Client: What is the target, and where does the binder sit?

Consultant: It is a UreE urease accessory N-terminal domain-containing protein from Acidiplasma cupricumulans. The site spans two strands, a helix and nearby loops.

Client: Here are the starting sequences.

Target: MIKFDKKVNNNEKIKNIRDVKVNRQDTMRGRIRLEDVDNEEIIIDLPRGQIINNGDIFGPTSNGTFYRINIMPEPVIKVTIETNGTEKDYENFLTLGYNLGNHHMEVLIEGRYAYVTTGIGVKNVNDILKKIPVPIVTQLENRVISTIATGYHAGEDKE

Minibinder: SIIEEIEKAAEYLRQEGPEKFSDEEMMELESMLVDAMQKVNEGDDEEAREIVDEAIEILNRLMNQ

The two are predicted to dock like this:
Amino acid sequence: MIKFDKKVNNNEKIKNIRDVKVNRQDTMRGRIRLEDVDNEEIIIDLPRGQIINNGDIFGPTSNGTFYRINIMPEPVIKVTIETNGTEKDYENFLTLGYNLGNHHMEVLIEGRYAYVTTGIGVKNVNDILKKIPVPIVTQLENRVISTIATGYHAGEDKE
Amino acid sequence: SIIEEIEKAAEYLRQEGPEKFSDEEMMELESMLVDAMQKVNEGDDEEAREIVDEAIEILNRLMNQ
């Protein structure tokens, strides 16, 4: 059993790198179990407050292998506001963000978009979105989600 | 690819569905498309294909009532 507790910081000439597919849920606590090519158990267990991001590199094992995290994509609802170029647009985006947080939605925010995960069921996501009093535009998308801005997860942190 | 087919079907459903399908039908079809997408992500392409084909069959049946 080999444990890694920090990311590889220097990406000089890494020759022996293996991509490892992981579920986003496995990355949320900064801890992942992997199997080495020699059937040795590998544990990534980062210090409190650090998360595993897509593309993070760990290693090497005793045989010189490095592991690159490849977070599997997942179905998400890509959400934004239909804008008209007035100050109402700002109010609408703030209202969207407030409501997503108030309903404890798991979201990735990038630019004008909130990518809402569908772990609670796509029907439940859509039911919540319908109730938000702003001109929402949505699209189903298959996307890697590596960082989550969520309403509440304080009880899951290590102390 | 299967993902592109799923995304196109979801877009069709969003654009045309409100005029043509009940809310219940819309939710069921979208859930099937999400399930298929998850199967592709898990490497279960054969099962994903079966779900997509079933969703398309349902869409065609509803369109032809």

Consultant: The binder's first two helices face target P73 and P75, the helix around V122 and N126, and the strand from T138 to N142. All structures and outcomes here are model predictions, so experiments might show different binding effects.

Client: Each design makes swaps in the best binder so far, the incumbent. What does E30F/N41D do?

Consultant: It is far inferior by the score, with no reliable placement on the target. In the second helix, binder E30 hydrogen-bonds to target N126, and binder N41 to target N142 and the P73 backbone. Phenylalanine cannot make such bonds and aspartate lacks the amide donor, so either swap could be responsible.

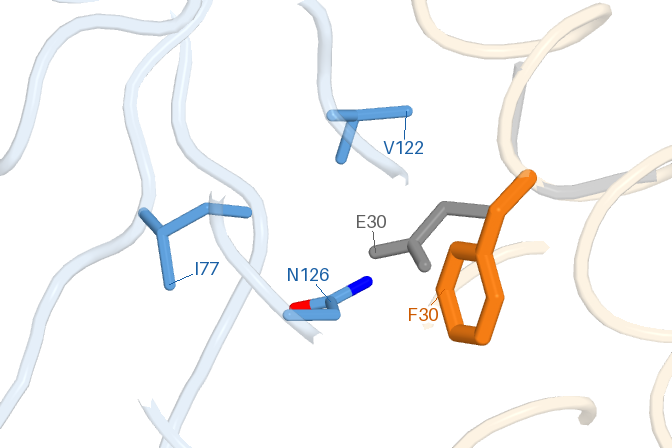
E30F, overlaid on the earlier pose near target I77, V122 and N126, with the old side chain gray, the new one orange and target residues blue. Here and below, any dashes link polar atoms that lie close in one sampled model; the text follows the consensus of the predictions, so the two can differ.

Client: What about E7L, in the first helix?

Consultant: By the score it is superior, and becomes the incumbent. The glutamate only grazes target L140, E141 and N142, whereas leucine rests against L140. A nonpolar side chain probably suits that greasy neighbor better than a charge does.

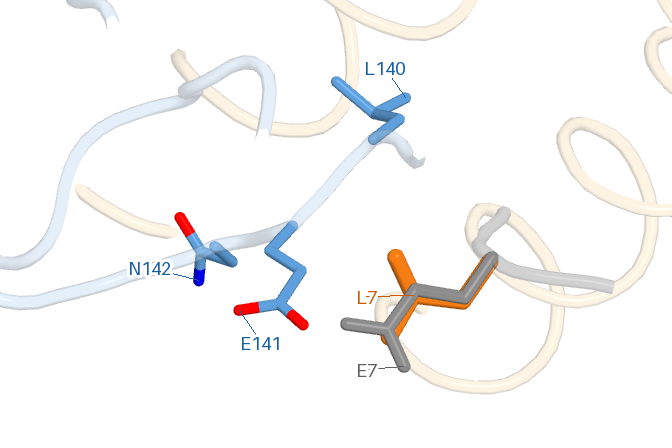
E7L beside target L140, E141 and N142.

Client: And R14F/N41Q?

Consultant: The score makes it far inferior, and its pose is uncertain. Binder R14, in the first helix, only brushes target T138 in the incumbent. Glutamine keeps the amide at 41 but lengthens its reach, which may spoil the hydrogen bonds, though the swaps cannot be judged separately.

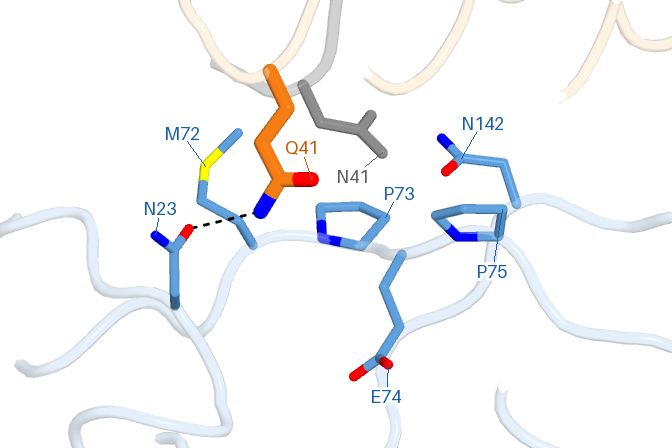
N41Q with target N23, M72, P73, E74, P75 and N142.

Client: How does I3H fare?

Consultant: It is far inferior by the score. Near the binder's N-terminus, isoleucine touches target N142; histidine keeps that contact and adds a hydrogen bond to it. These contacts do not explain the drop.

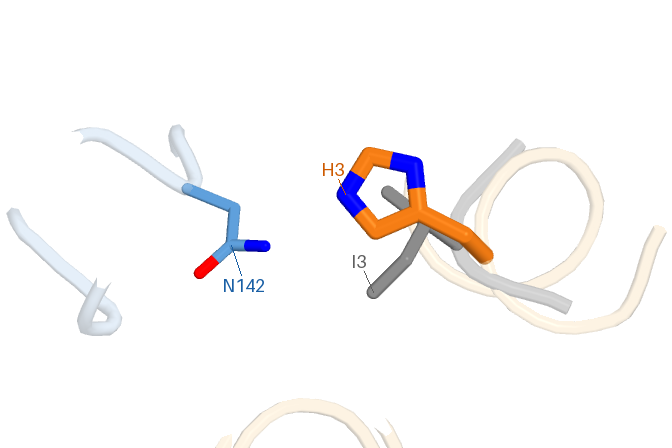
I3H next to target N142.

Client: What happens with L7V/E11M?

Consultant: This design is far inferior by the score, and it docks differently. Binder residue 7 leaves target L140 for F93. Residue 11, previously skimming target Q139, now meets G97, L100, G101, V107 and I109. Shortening the leucine and adding a greasy methionine may together favor this other patch.

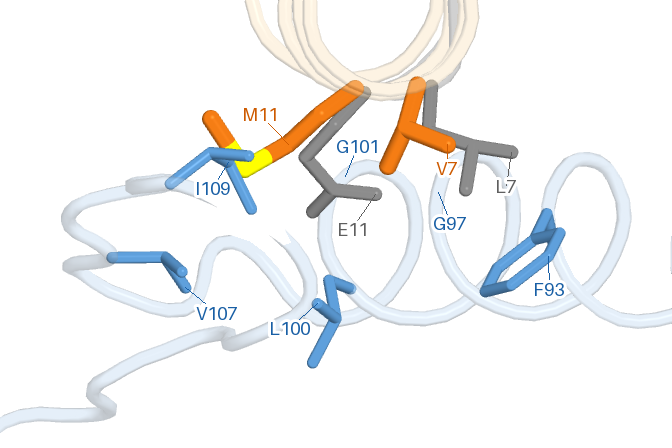
L7V/E11M, with the old binder overlaid on the new pose, near target F93, G97, L100, G101, V107 and I109.

Client: And E30L?

Consultant: By the score it is far inferior, with no dependable pose. Binder E30 both touches target V122 and hydrogen-bonds to N126. Leucine could supply the nonpolar contact, but plausibly leaves N126 without a partner in this design.

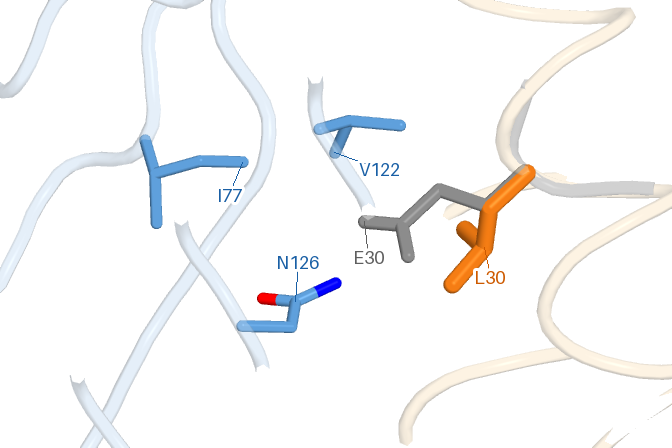
E30L, overlaid on the earlier pose, with target I77, V122 and N126.

Client: What of V34L/N41T?

Consultant: It comes out far inferior by the score and cannot be placed with confidence. Binder V34, midway along the second helix, nestles among target P75, V122 and L140, where leucine may be too large. Threonine at 41 may be too short for asparagine's bonds. Either could account for the result.

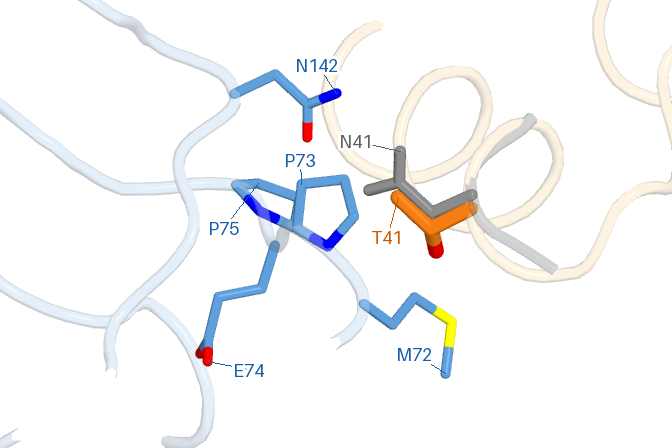
N41T, overlaid on the earlier pose, near target M72, P73, E74, P75 and N142.

Client: How about A10L?

Consultant: That is far inferior by the score. Both side chains touch target L140 from the first helix, but with leucine, binder E30 loses its bond to target N126 and binder M37 loses touch with target E141. The extra bulk seems to push the binder out of position.

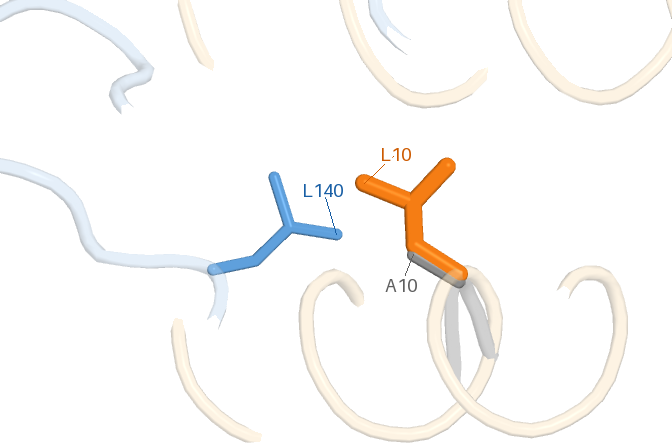
A10L at target L140, with the old binder overlaid on the new pose.

Client: Where does S31L/M37F stand?

Consultant: By the score, it is far inferior. In the second helix, leucine leans on target V122, which serine hardly reaches, and phenylalanine keeps methionine's contacts with target P75, L140, E141 and N142. Binder R14 gains a hydrogen bond to target Q139, while binder I3 loses target N142. That suggests a shift, but does not clearly explain the loss.

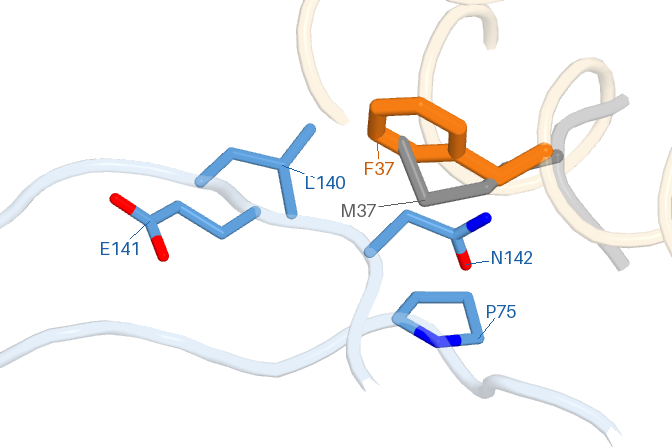
M37F among target P75, L140, E141 and N142.

Client: And E30Y?

Consultant: The score rates it far inferior, and no convincing pose emerges. Tyrosine can hydrogen-bond, but its rigid ring probably cannot reproduce glutamate's fit against target V122 and N126.

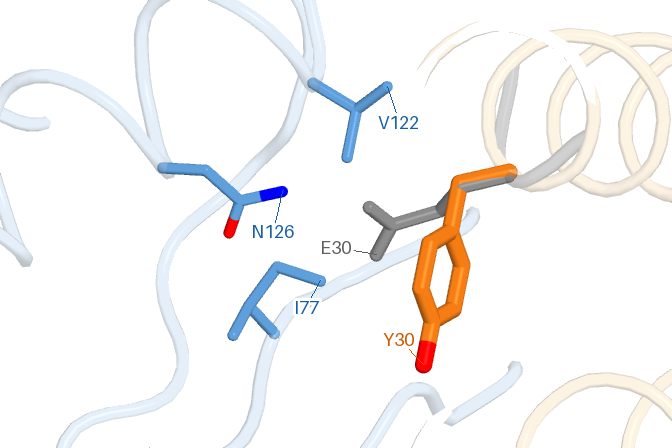
E30Y, overlaid on the earlier pose, beside target I77, V122 and N126.

Client: What does M37V change?

Consultant: It is about level by the score, so the incumbent stays. Valine retains target P75 and N142 while giving up L140 and E141, suggesting that methionine's longer reach adds little.

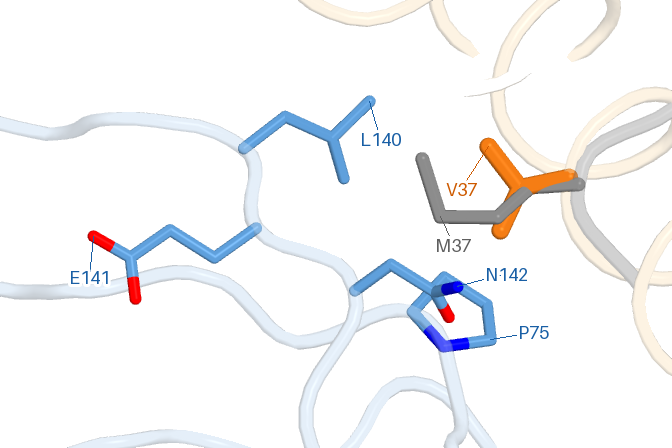
M37V with target P75, L140, E141 and N142.

Client: How does I3F/V34E do?

Consultant: It is far inferior by the score, with its placement unresolved. Binder residue 3 trades isoleucine for a ring beside target N142, and residue 34 brings a charge to the nonpolar patch of target P75, V122 and L140. Burying that charge is likely costly, though its effect is not isolated.

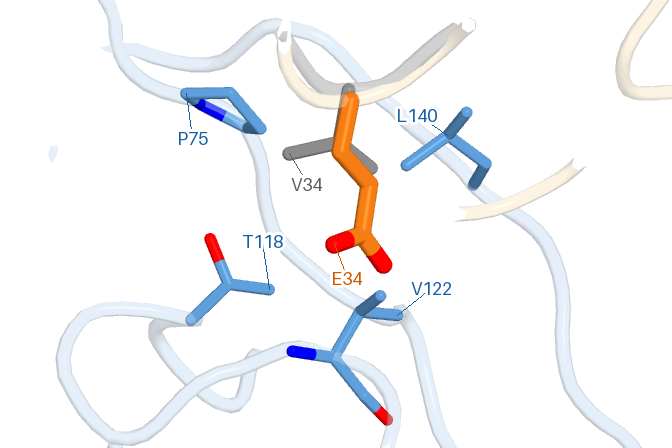
V34E, overlaid on the earlier pose, amid target P75, T118, V122 and L140.

Client: What about N41W?

Consultant: By the score it is far inferior, and the pose is unreliable. Asparagine's small amide bridges the target's P73 backbone and N142, which a bulky indole is unlikely to manage. Since this swap comes alone, it shows that position 41 is sensitive.

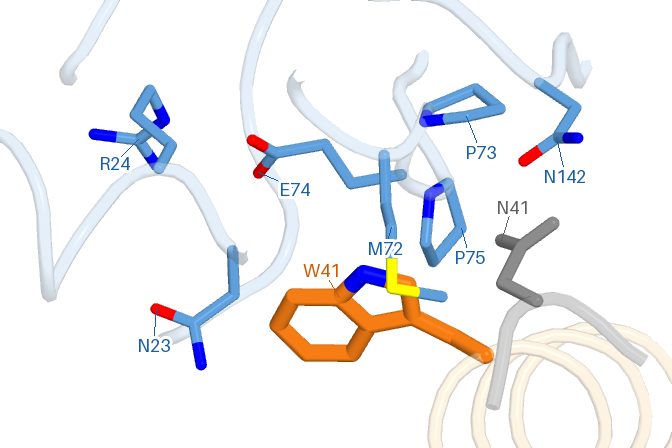
N41W near target N23, R24, M72, P73, E74, P75 and N142.

Client: And Q38R/E42A?

Consultant: This pair is superior by the score and becomes the incumbent. Late in the second helix, glutamine only skims target P75, whereas arginine lies against it and hydrogen-bonds to both the side chain and backbone of target T118. Binder E42 grazes target M72, and alanine makes no lasting contact. Arginine's reach is a plausible cause, but removing the glutamate may also help.

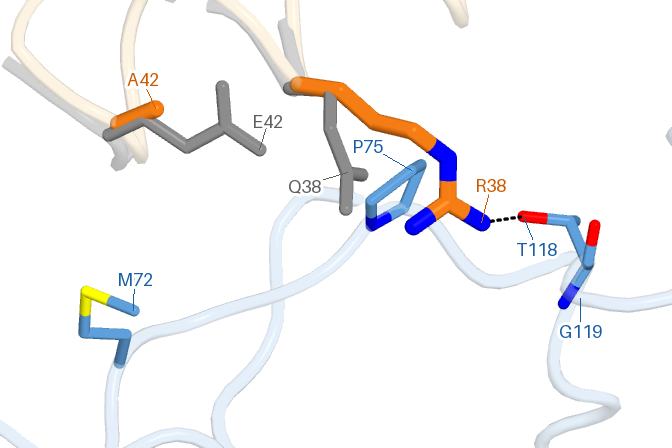
Q38R/E42A with target M72, P75, T118 and G119.

Client: What does E30L/S31Q give?

Consultant: A design far inferior by the score, without a trustworthy pose. Binder S31 has little contact with target V122 to lose, while leucine again removes binder E30's bond to target N126. Glutamine at 31 evidently does not compensate here.

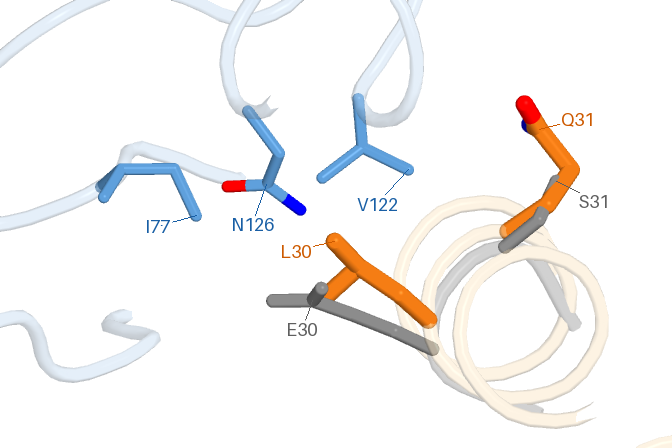
E30L/S31Q, overlaid on the earlier pose, near target I77, V122 and N126.

Client: And I3E/M27D/E30L/S31Q?

Consultant: It is superior by the score and takes over as incumbent. Binder E3 keeps the contact with target N142 and adds a hydrogen bond. Binder D27 touches target K123, as methionine does, and now bonds to N126, despite the like charge of target D127 nearby. Binder L30 meets target V122 and L140, and binder Q31 bonds to the V122 backbone. Elsewhere, binder V34 gains target T118, V34 and M37 lose target L140, and binder L7 loses target E141.

Since E30L/S31Q alone is inferior, I3E, M27D or both make the difference. A reasonable inference is that D27 takes over the N126 bond, freeing position 30 to be nonpolar.

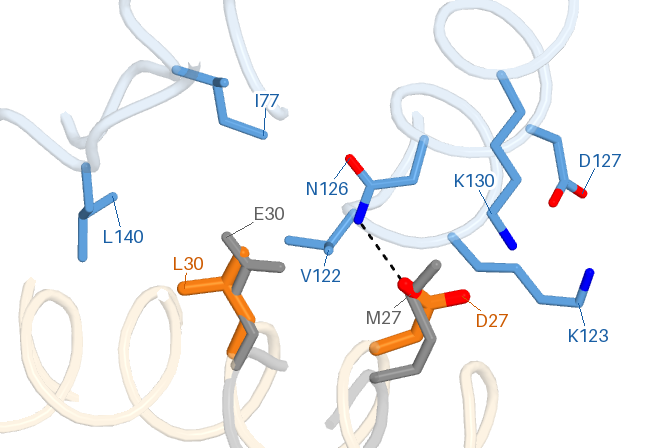
M27D and E30L with target I77, V122, K123, N126, D127, K130 and L140.

Client: Which design is best overall?

Consultant: This last one, carrying I3E/E7L/M27D/E30L/S31Q/Q38R/E42A. It is far superior to the start by the score, and its predicted interface is confident.

Final binder: SIEEEILKAAEYLRQEGPEKFSDEEMDELLQMLVDAMRKVNAGDDEEAREIVDEAIEILNRLMNQ

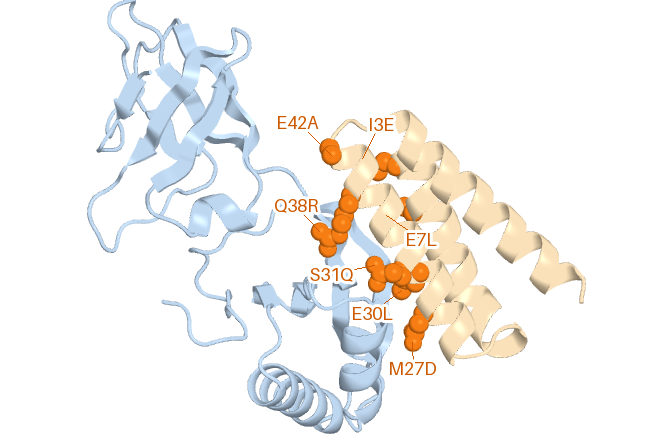
The final complex, with the target pale blue, the binder pale orange and side chains that differ from the start as orange spheres.

Client: So what does this target want from a binder?

Consultant: The predictions favor a snug nonpolar center over target P75, V122 and L140: leucine at binder position 7, alanine at 10, valine at 34, and methionine or valine at 37.

Around it, they favor polar side chains. Binder N41 bridges the target's P73 backbone and N142, and every design replacing it is inferior. Binder R38 reaches target T118, Q31 the V122 backbone and E3 target N142, although each arrives with other swaps. Binder D23 forms a salt bridge with target K130. Target N126 appears to need a partner, either binder E30 or D27, and leucine at 30 is favored only in the design that includes D27.

They disfavor histidine at 3, leucine at 10, aromatic rings at 30 and tryptophan at 41. Combined swaps also hint that bulk or charge at 34 is best avoided, as is V7 with M11, which moves the modelled binder to another patch.